A tryptophan in a helix near the target's C terminus is the landmark of this binding site. Around it lie a second helical stretch and several loops that mix nonpolar side chains with polar and charged ones. The target is a DUF5672 domain-containing protein from Pseudomonadota, and the binder is a nanobody of 124 residues. Nothing here is measured in a laboratory: structures and outcomes alike are computed predictions.

Target sequence: MQPKLKLPSVTLITVTSVDIEKTNAALLHCCTCAEFGAVKMLCSQPPRLRHPQIQYIAIPSIDFLGYSRFIIEDLNKFVETEHCLIVQADGFIVDPARWQPRFLKFDYIGAPWPEYVGLNGPGHQRFRFGKNRVGNGGFSLRSKKLLEATAQIRFDQLNLPIKSEDIVICHYYFADLRSAGIRFAPSTLAARFSIEIATGNATLNSVFGFHGKHWLPAVYRAYPWLQV

Starting nanobody: QVQLVESGGGLVQAGDSLRLACAASGITGSIYLMGWFRQAPGKEREYIARIDRGGDSPYYADSVKGRYTISRDNAKNTAYLQMNSLKPEDTANYYCAAMIDNPGSTPGALNIYWGQGTQVTVSS

Co-folded model of the target and the binder:
């Protein structure tokens, strides 16, 4: 039996106003996978099953854009450790043995995107990522340094075609953040950290965590207690 | 040290009932979830039932839904699995598992613990 993973420099954190019980189950599951420096659930309603290690912080109900604004502008206020691990009801740890200490050498790591992703609608509604394809924000490891840098972005003043927080940070602000000293993980390492859209040889069996509802049936077979 | 002990297994006839118990000891914190799994010879372990501290929305696998009922007694740190209308296909080793916060060993430690199992054999 391997000793439990210890991450004293990492805050496990989630922000949600929906799927409160499913998000709480994901958070409790992550607490069985590793010990963190802090664990915080920012939520519009308290969950039924609380844990003393978890700090439950009330927030107003927020929509998709409200979530993105919160992650960019406000999340920094809740993280005092050198890193945070963002999780969601459909994005959390699947294999703590796949943790690598070198993940902490970067300011942002999340599941790598393919070169193109489809947007809604037919034909030429594909979004092409530029030099950086790292990565999905729903399950991501971020440094305090990154959170401080992104808190300077005025989300409501953005006039961008896509305002999801991870695309704003990793695509639209990539060059500015890199010039400010922010280090994004290379795609090959990010592919060991998480999977969202399968690329190369990545599978649930080869990653630390995941993001996406399409993975939930397989994850629930491995961790059936997450079904609430 | 946390220990889960299953009891109530045995040999029964098809159509009979059995009641399994899983008693947890060595608990200094709280039991958040208790569940039952089973493993028939040569098969993978099957997750069959779960109950949280509140008991409001237990989970049941389709294979046992309507025949099995999970309950718990928080004062005794014990979960029960009432198994009715047993079939030969229910023959398996039944394992209890629990998600427990046991701060005496590590502050705020949340871990999953397993029992040793109890055999249920249903003859036709």

Residues are numbered sequentially along each chain, not by an antibody scheme. At the start, the target's tryptophan, W225, is surrounded by the binder's L33, F37, Y47, R50, A97 and I112. The binder's CDR1 and CDR2 meet the target loop running from R48 to H51, while CDR3 reaches the target helix bearing L28, C31 and T32. Each design is made from the best so far, called the baseline, and compared with it.

The first design makes the mutation A109S in CDR3, where the alanine only grazes the target's E35. According to the prediction, the variant binds about as well as the baseline, and it is not kept. The serine brushes the target's E35 and Q53, apparently without finding a firm partner for its hydroxyl.

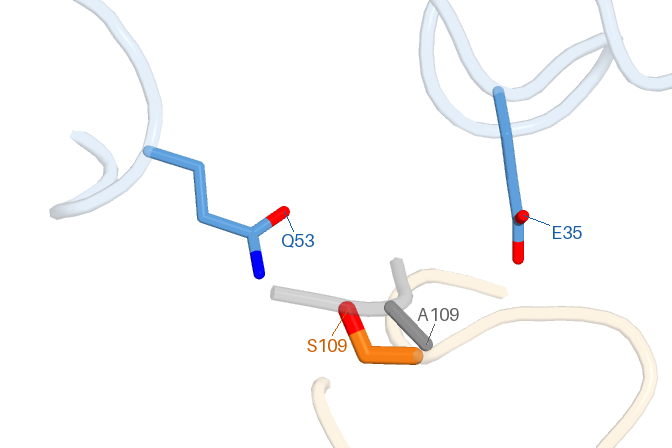
A109S beside the target's E35 and Q53, with the old side chain gray, the new one orange and target residues blue. Dashes in these pictures mark polar contacts in a single prediction; a bond that most other predictions lack is treated as absent in the text.

The next design pairs R53M and D56Q in CDR2. The arginine rests on the target's L49, and the aspartate lightly touches the target's R48. Modelling places the pair level with the baseline, which stands. The methionine keeps only a faint contact with L49 and the glutamine has no steady partner, suggesting that neither original charge contributes much here.

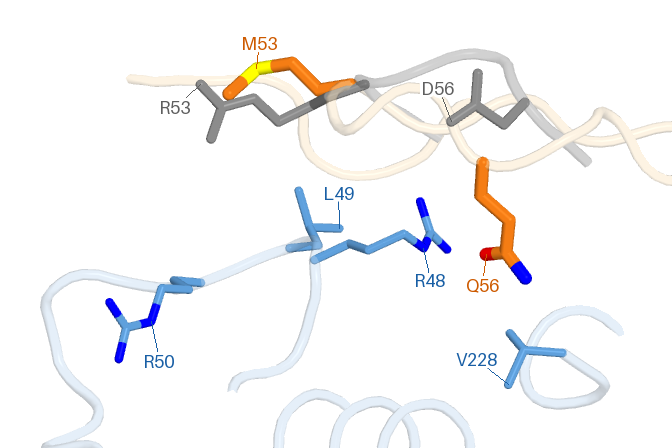
R53M and D56Q with the target's R48, L49, R50 and V228.

S57D in CDR2 comes together with G108V in CDR3. The serine has no lasting contact, and the glycine skims the target's H51 and Q53. The change is predicted to help binding greatly, and both mutations enter the baseline. V108 now nestles against the target's C31, V39, H51 and Q53, although the binder's L110 leaves the target's T32. A valine can fill space that glycine leaves empty while also restraining the loop. Since D57 makes no steady contact in this model, the valine is the likelier cause, but neither mutation is tested alone.

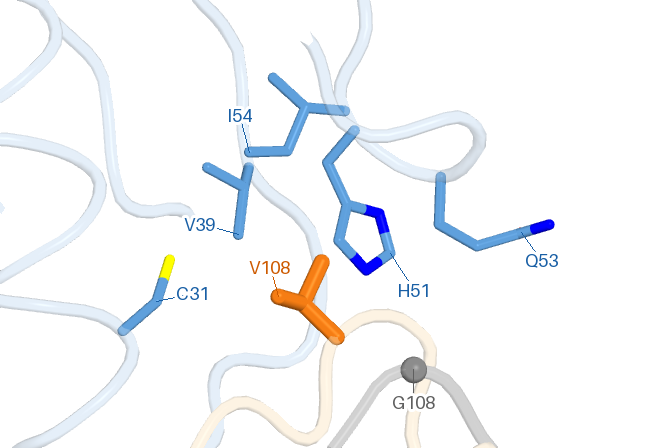
G108V among the target's C31, V39, H51, Q53 and I54.

Another design combines Y32R in CDR1 with R50K in CDR2. The tyrosine lies against the target's L49 and H51, and the binder's R50 donates a hydrogen bond to the backbone of the target's Q227. Predicted affinity comes out far behind the baseline, and both mutations are dropped. The model cannot place this variant reliably, so its contacts are unknown. Plausibly, the new arginine is a poor substitute for a ring beside a positively charged loop, and the shorter lysine misses the backbone bond.

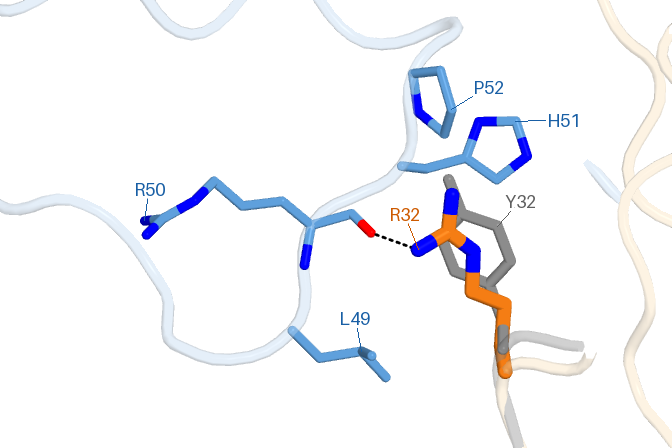
Y32R beside the target's L49, R50, H51 and P52.

R53M returns, now with D101Q in CDR3. In the baseline, the binder's R53 only brushes the target's L49 and R50, whereas D101 touches the target's H51 and forms a hydrogen bond with it. With these mutations, the nanobody is expected to bind far less avidly, and the baseline stays. No trustworthy arrangement of the complex emerges. Because R53M was tolerated in an earlier pairing, suspicion falls on D101Q, whose longer, neutral side chain may suit the histidine less well than a carboxylate.

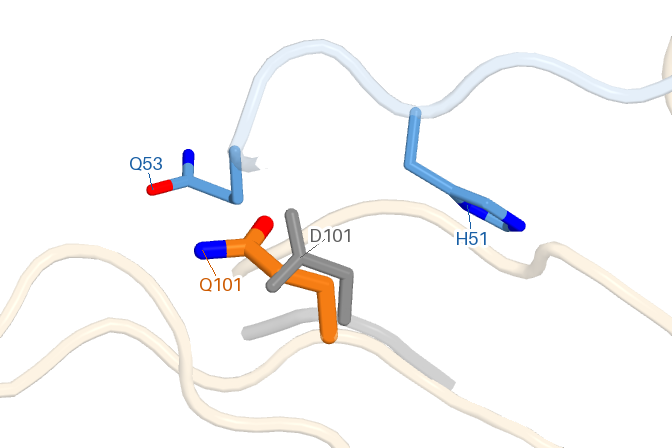
D101Q with the target's H51 and Q53.

The following design carries L33F in CDR1 and N111Q in CDR3. The leucine spans the target's L49 and W225, and the asparagine forms a hydrogen bond to the target's K4. By the prediction, this variant binds worse than the baseline and is set aside. F33 keeps W225 but loses L49, while Q111 gives up K4 and merely grazes the target's T32. Elsewhere, the binder's Y32, A97 and T106 lose contacts as its L110 and W114 gain them. The larger side chains may shift how the nanobody sits, though their effects cannot be separated.

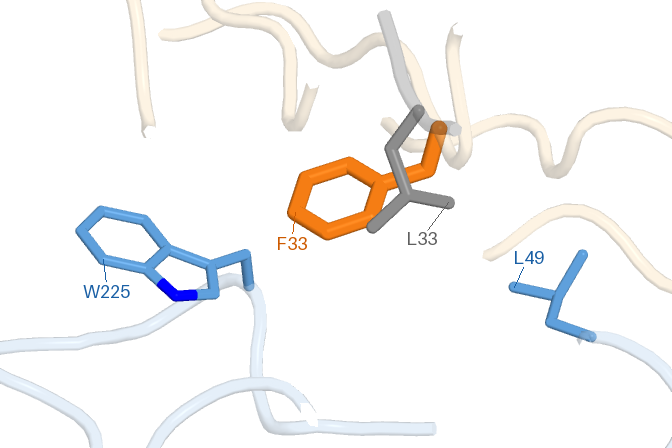
L33F with the target's L49 and W225.

Y32N and L33P alter neighbours in CDR1, where the tyrosine covers the target's L49 and H51 and the leucine meets its L49 and W225. The calculation places the variant far below the baseline, so it is discarded. P33 retains both partners, but N32 reaches only L49. The binder's V108 also loses H51 and its I112 loses W225. The target's R48 gains a salt bridge to the binder's D57 but comes close to the like charge of the binder's R50. Removing the ring probably weakens packing around H51, and proline may also strain the backbone.

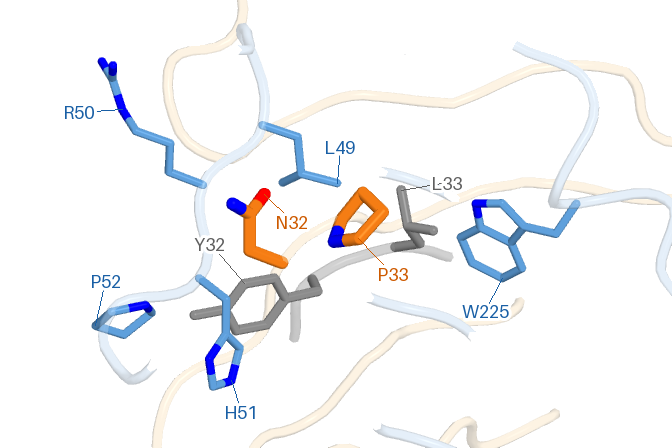
Y32N and L33P with the target's L49, R50, H51, P52 and W225.

Next, R50Y replaces the binder arginine that bonds to the target's Q227 backbone, and I112R replaces a CDR3 isoleucine lying against the target's T32 and W225. The change severely hurts predicted binding and is not retained. With no dependable model of the complex, the reason is conjecture: a long, charged side chain may not fit beside the tryptophan, and a rigid tyrosine may not reproduce the backbone bond.

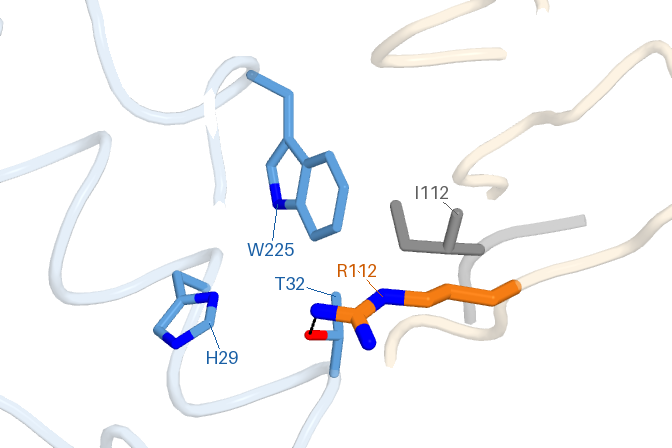
I112R with the target's H29, T32 and W225.

A97Q and L110S both fall in CDR3. The alanine sits against the target's W225. The leucine contacts the target's L28, C31 and H51 and also makes a backbone hydrogen bond with its K4. Computed affinity trails the baseline by a wide margin, and neither mutation is kept. The binding geometry is uncertain, but glutamine could crowd the tryptophan, while serine would leave much of the leucine's nonpolar patch uncovered.

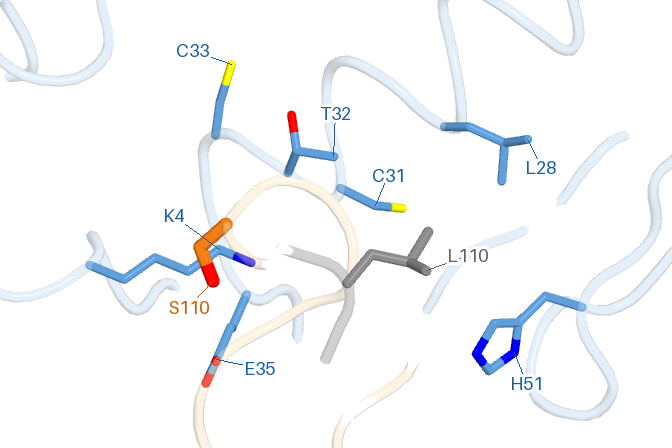
L110S, with the variant laid onto the earlier design's pose, among the target's K4, L28, C31, T32, C33, E35 and H51.

The same leucine changes in a design joining L110K to D101P. Both original residues touch the target's H51, the aspartate with a hydrogen bond. In the model, this nanobody may well bind far less avidly, and the baseline holds. It finds no convincing position on the target. Proline cannot supply the aspartate's hydrogen bond, and lysine would bring a charge into a largely nonpolar patch, so either could account for the loss.

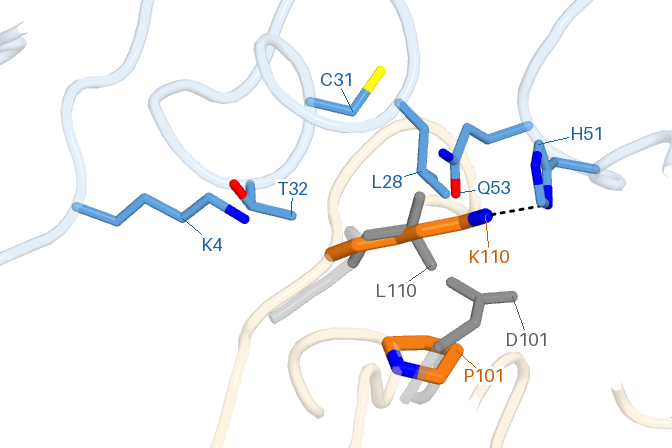
L110K and D101P with the target's K4, L28, C31, T32, H51 and Q53.

V108I and N111L act on either side of that leucine. The valine fits against the target's C31, V39, H51 and Q53, and the asparagine bonds to its K4. According to the prediction, the variant binds far worse than the baseline, and it is rejected. Its placement is too uncertain for contacts to be read. The space around the valine may be too tight for another carbon, or the loss of the polar amide at binder position 111 may be costly.

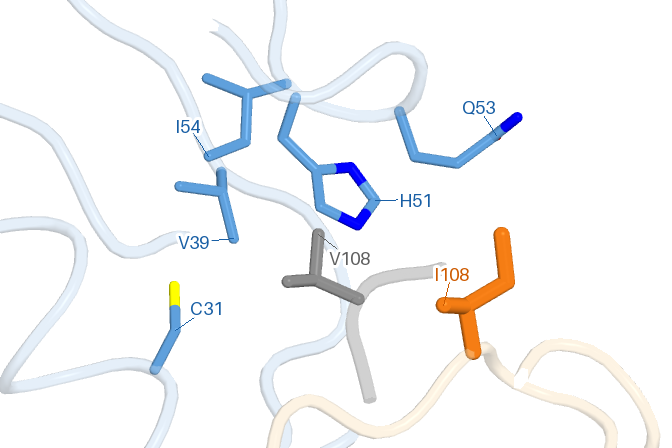
V108I, with the variant superposed on the earlier design's pose, among the target's C31, V39, H51, Q53 and I54.

P103S changes a CDR3 proline that has no steady contact with the target. The calculation puts it level with the baseline, and the proline stays. Serine likewise finds no partner, which suggests a tolerant position away from the interface. The binder's D57 gains a salt bridge to the target's R48, with no evident benefit.

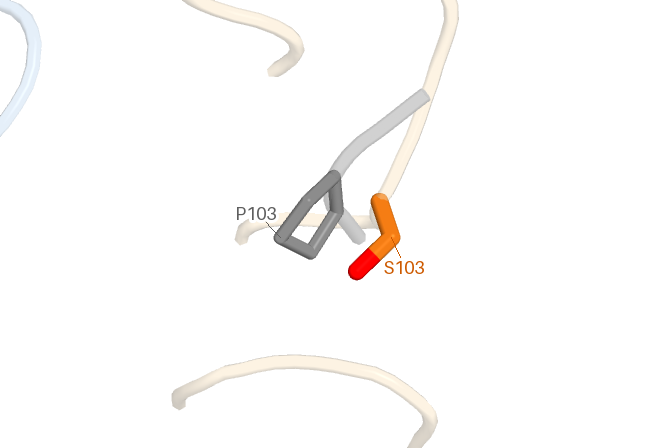
P103S, with no target residue near enough to be drawn.

In another design, R50D reverses the charge of the binder arginine that bonds to the target's Q227 backbone, and A98V enlarges a CDR3 alanine that scarcely reaches the target's W225. The change is computed to hurt binding greatly and is abandoned. No reliable complex is obtained. Aspartate is short and cannot donate the arginine's hydrogen bond, while valine may disturb the base of CDR3, but the two effects cannot be told apart.

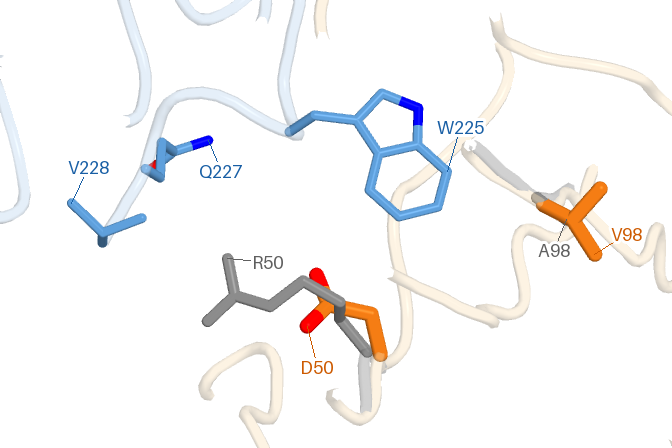
R50D and A98V, with the variant laid onto the earlier design's pose, beside the target's W225, Q227 and V228.

Y32F removes just the hydroxyl from the CDR1 ring that lies on the target's L49 and H51. Its predicted affinity comes out ahead, and it becomes the baseline. F32 keeps both contacts and adds the target's L28 and R50. Elsewhere, the binder's E44, D57 and A109 engage the target's R221, R48 and E35 respectively, while its L110 parts from L28 and its N111 loses the bond to the target's K4. Without a hydroxyl to keep solvated, the ring probably settles more closely. A preference for a nonpolar ring also fits the poor showing of the designs with arginine or asparagine here.

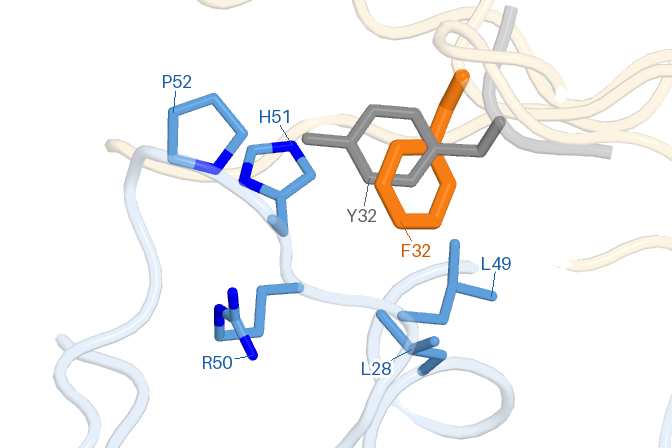
Y32F with the target's L28, L49, R50, H51 and P52.

A109S is then revisited alongside S105P in CDR3. The alanine now rests on the target's E35, while S105 has no lasting partner. With this pair, the nanobody is expected to bind much as before, and the baseline is unchanged. S109 adds a hydrogen bond to E35, P105 stays clear of the target, and the binder's R50 comes to touch the target's W225. The new bond may do little more than replace bonds to water.

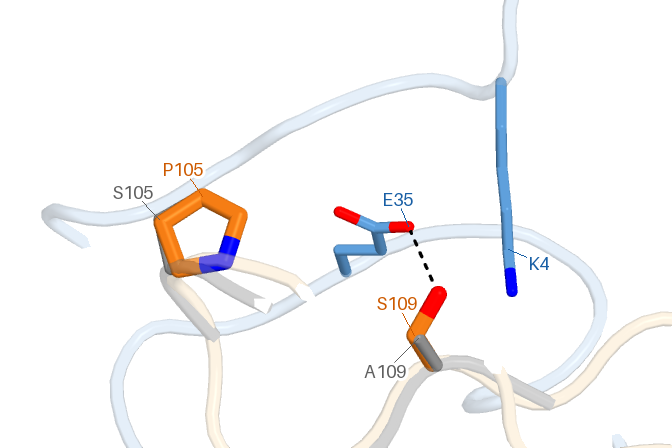
A109S and S105P with the target's K4 and E35.

L33V in CDR1 is combined with I112N in CDR3. Both old residues flank the target's W225, the leucine also touching its L49 and the isoleucine its T32. The prediction has this variant binding better than the baseline, and both mutations are kept. V33 preserves the leucine's partners with less bulk. N112 still touches T32 and forms hydrogen bonds to both T32 and W225, while the binder's L110 loses contact with T32. A compact, neutral amide plausibly suits the threonine hydroxyl and the indole NH where arginine would be too large, although the valine may share the credit.

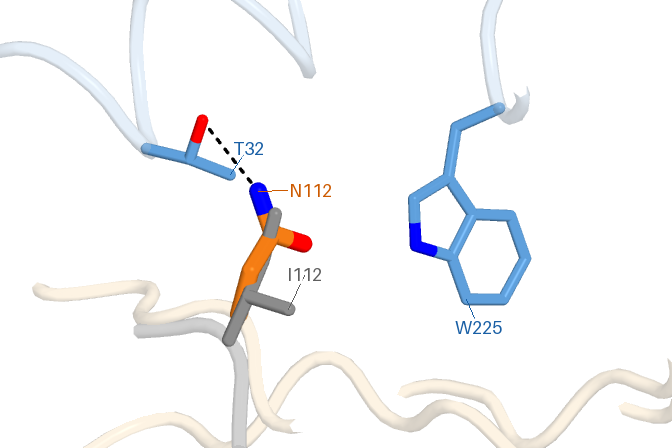
I112N with the target's T32 and W225.

This design is the best overall, carrying Y32F, L33V, S57D, G108V and I112N. It is predicted to bind far better than the starting nanobody, and its interface is modelled with confidence.

Final nanobody: QVQLVESGGGLVQAGDSLRLACAASGITGSIFVMGWFRQAPGKEREYIARIDRGGDDPYYADSVKGRYTISRDNAKNTAYLQMNSLKPEDTANYYCAAMIDNPGSTPVALNNYWGQGTQVTVSS

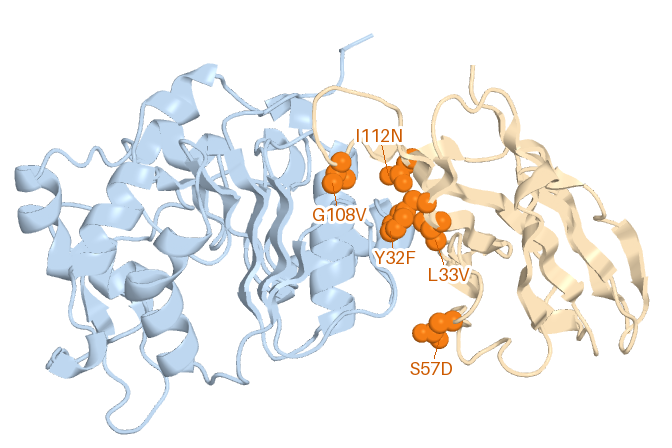
The whole final complex, with the target pale blue, the binder pale orange and the side chains that differ from the start as orange spheres.

The predictions favor a binder that encloses the target's W225 with V33, F37, Y47, A97 and M99, and offers it and the target's T32 a small polar partner at position 112. They favor a nonpolar ring at binder position 32, against the target's L49 and H51. In CDR3, the preferred arrangement is valine at 108 and leucine at 110 over the target's C31 and H51, with aspartate at 101 bonding to that histidine. The binder's acidic E44 and D57 complement the target's R221 and R48, though their separate value is unproven.

The models disfavor designs that add bulk around the tryptophan, put polar side chains at binder positions 32 or 110, or replace the binder's R50, D101 or N111. These warnings all rest on paired mutations, and R50 and N111 no longer make their earlier hydrogen bonds in the final model. The small changes tried at the periphery, at binder positions 56, 103, 105 and 109, make little predicted difference.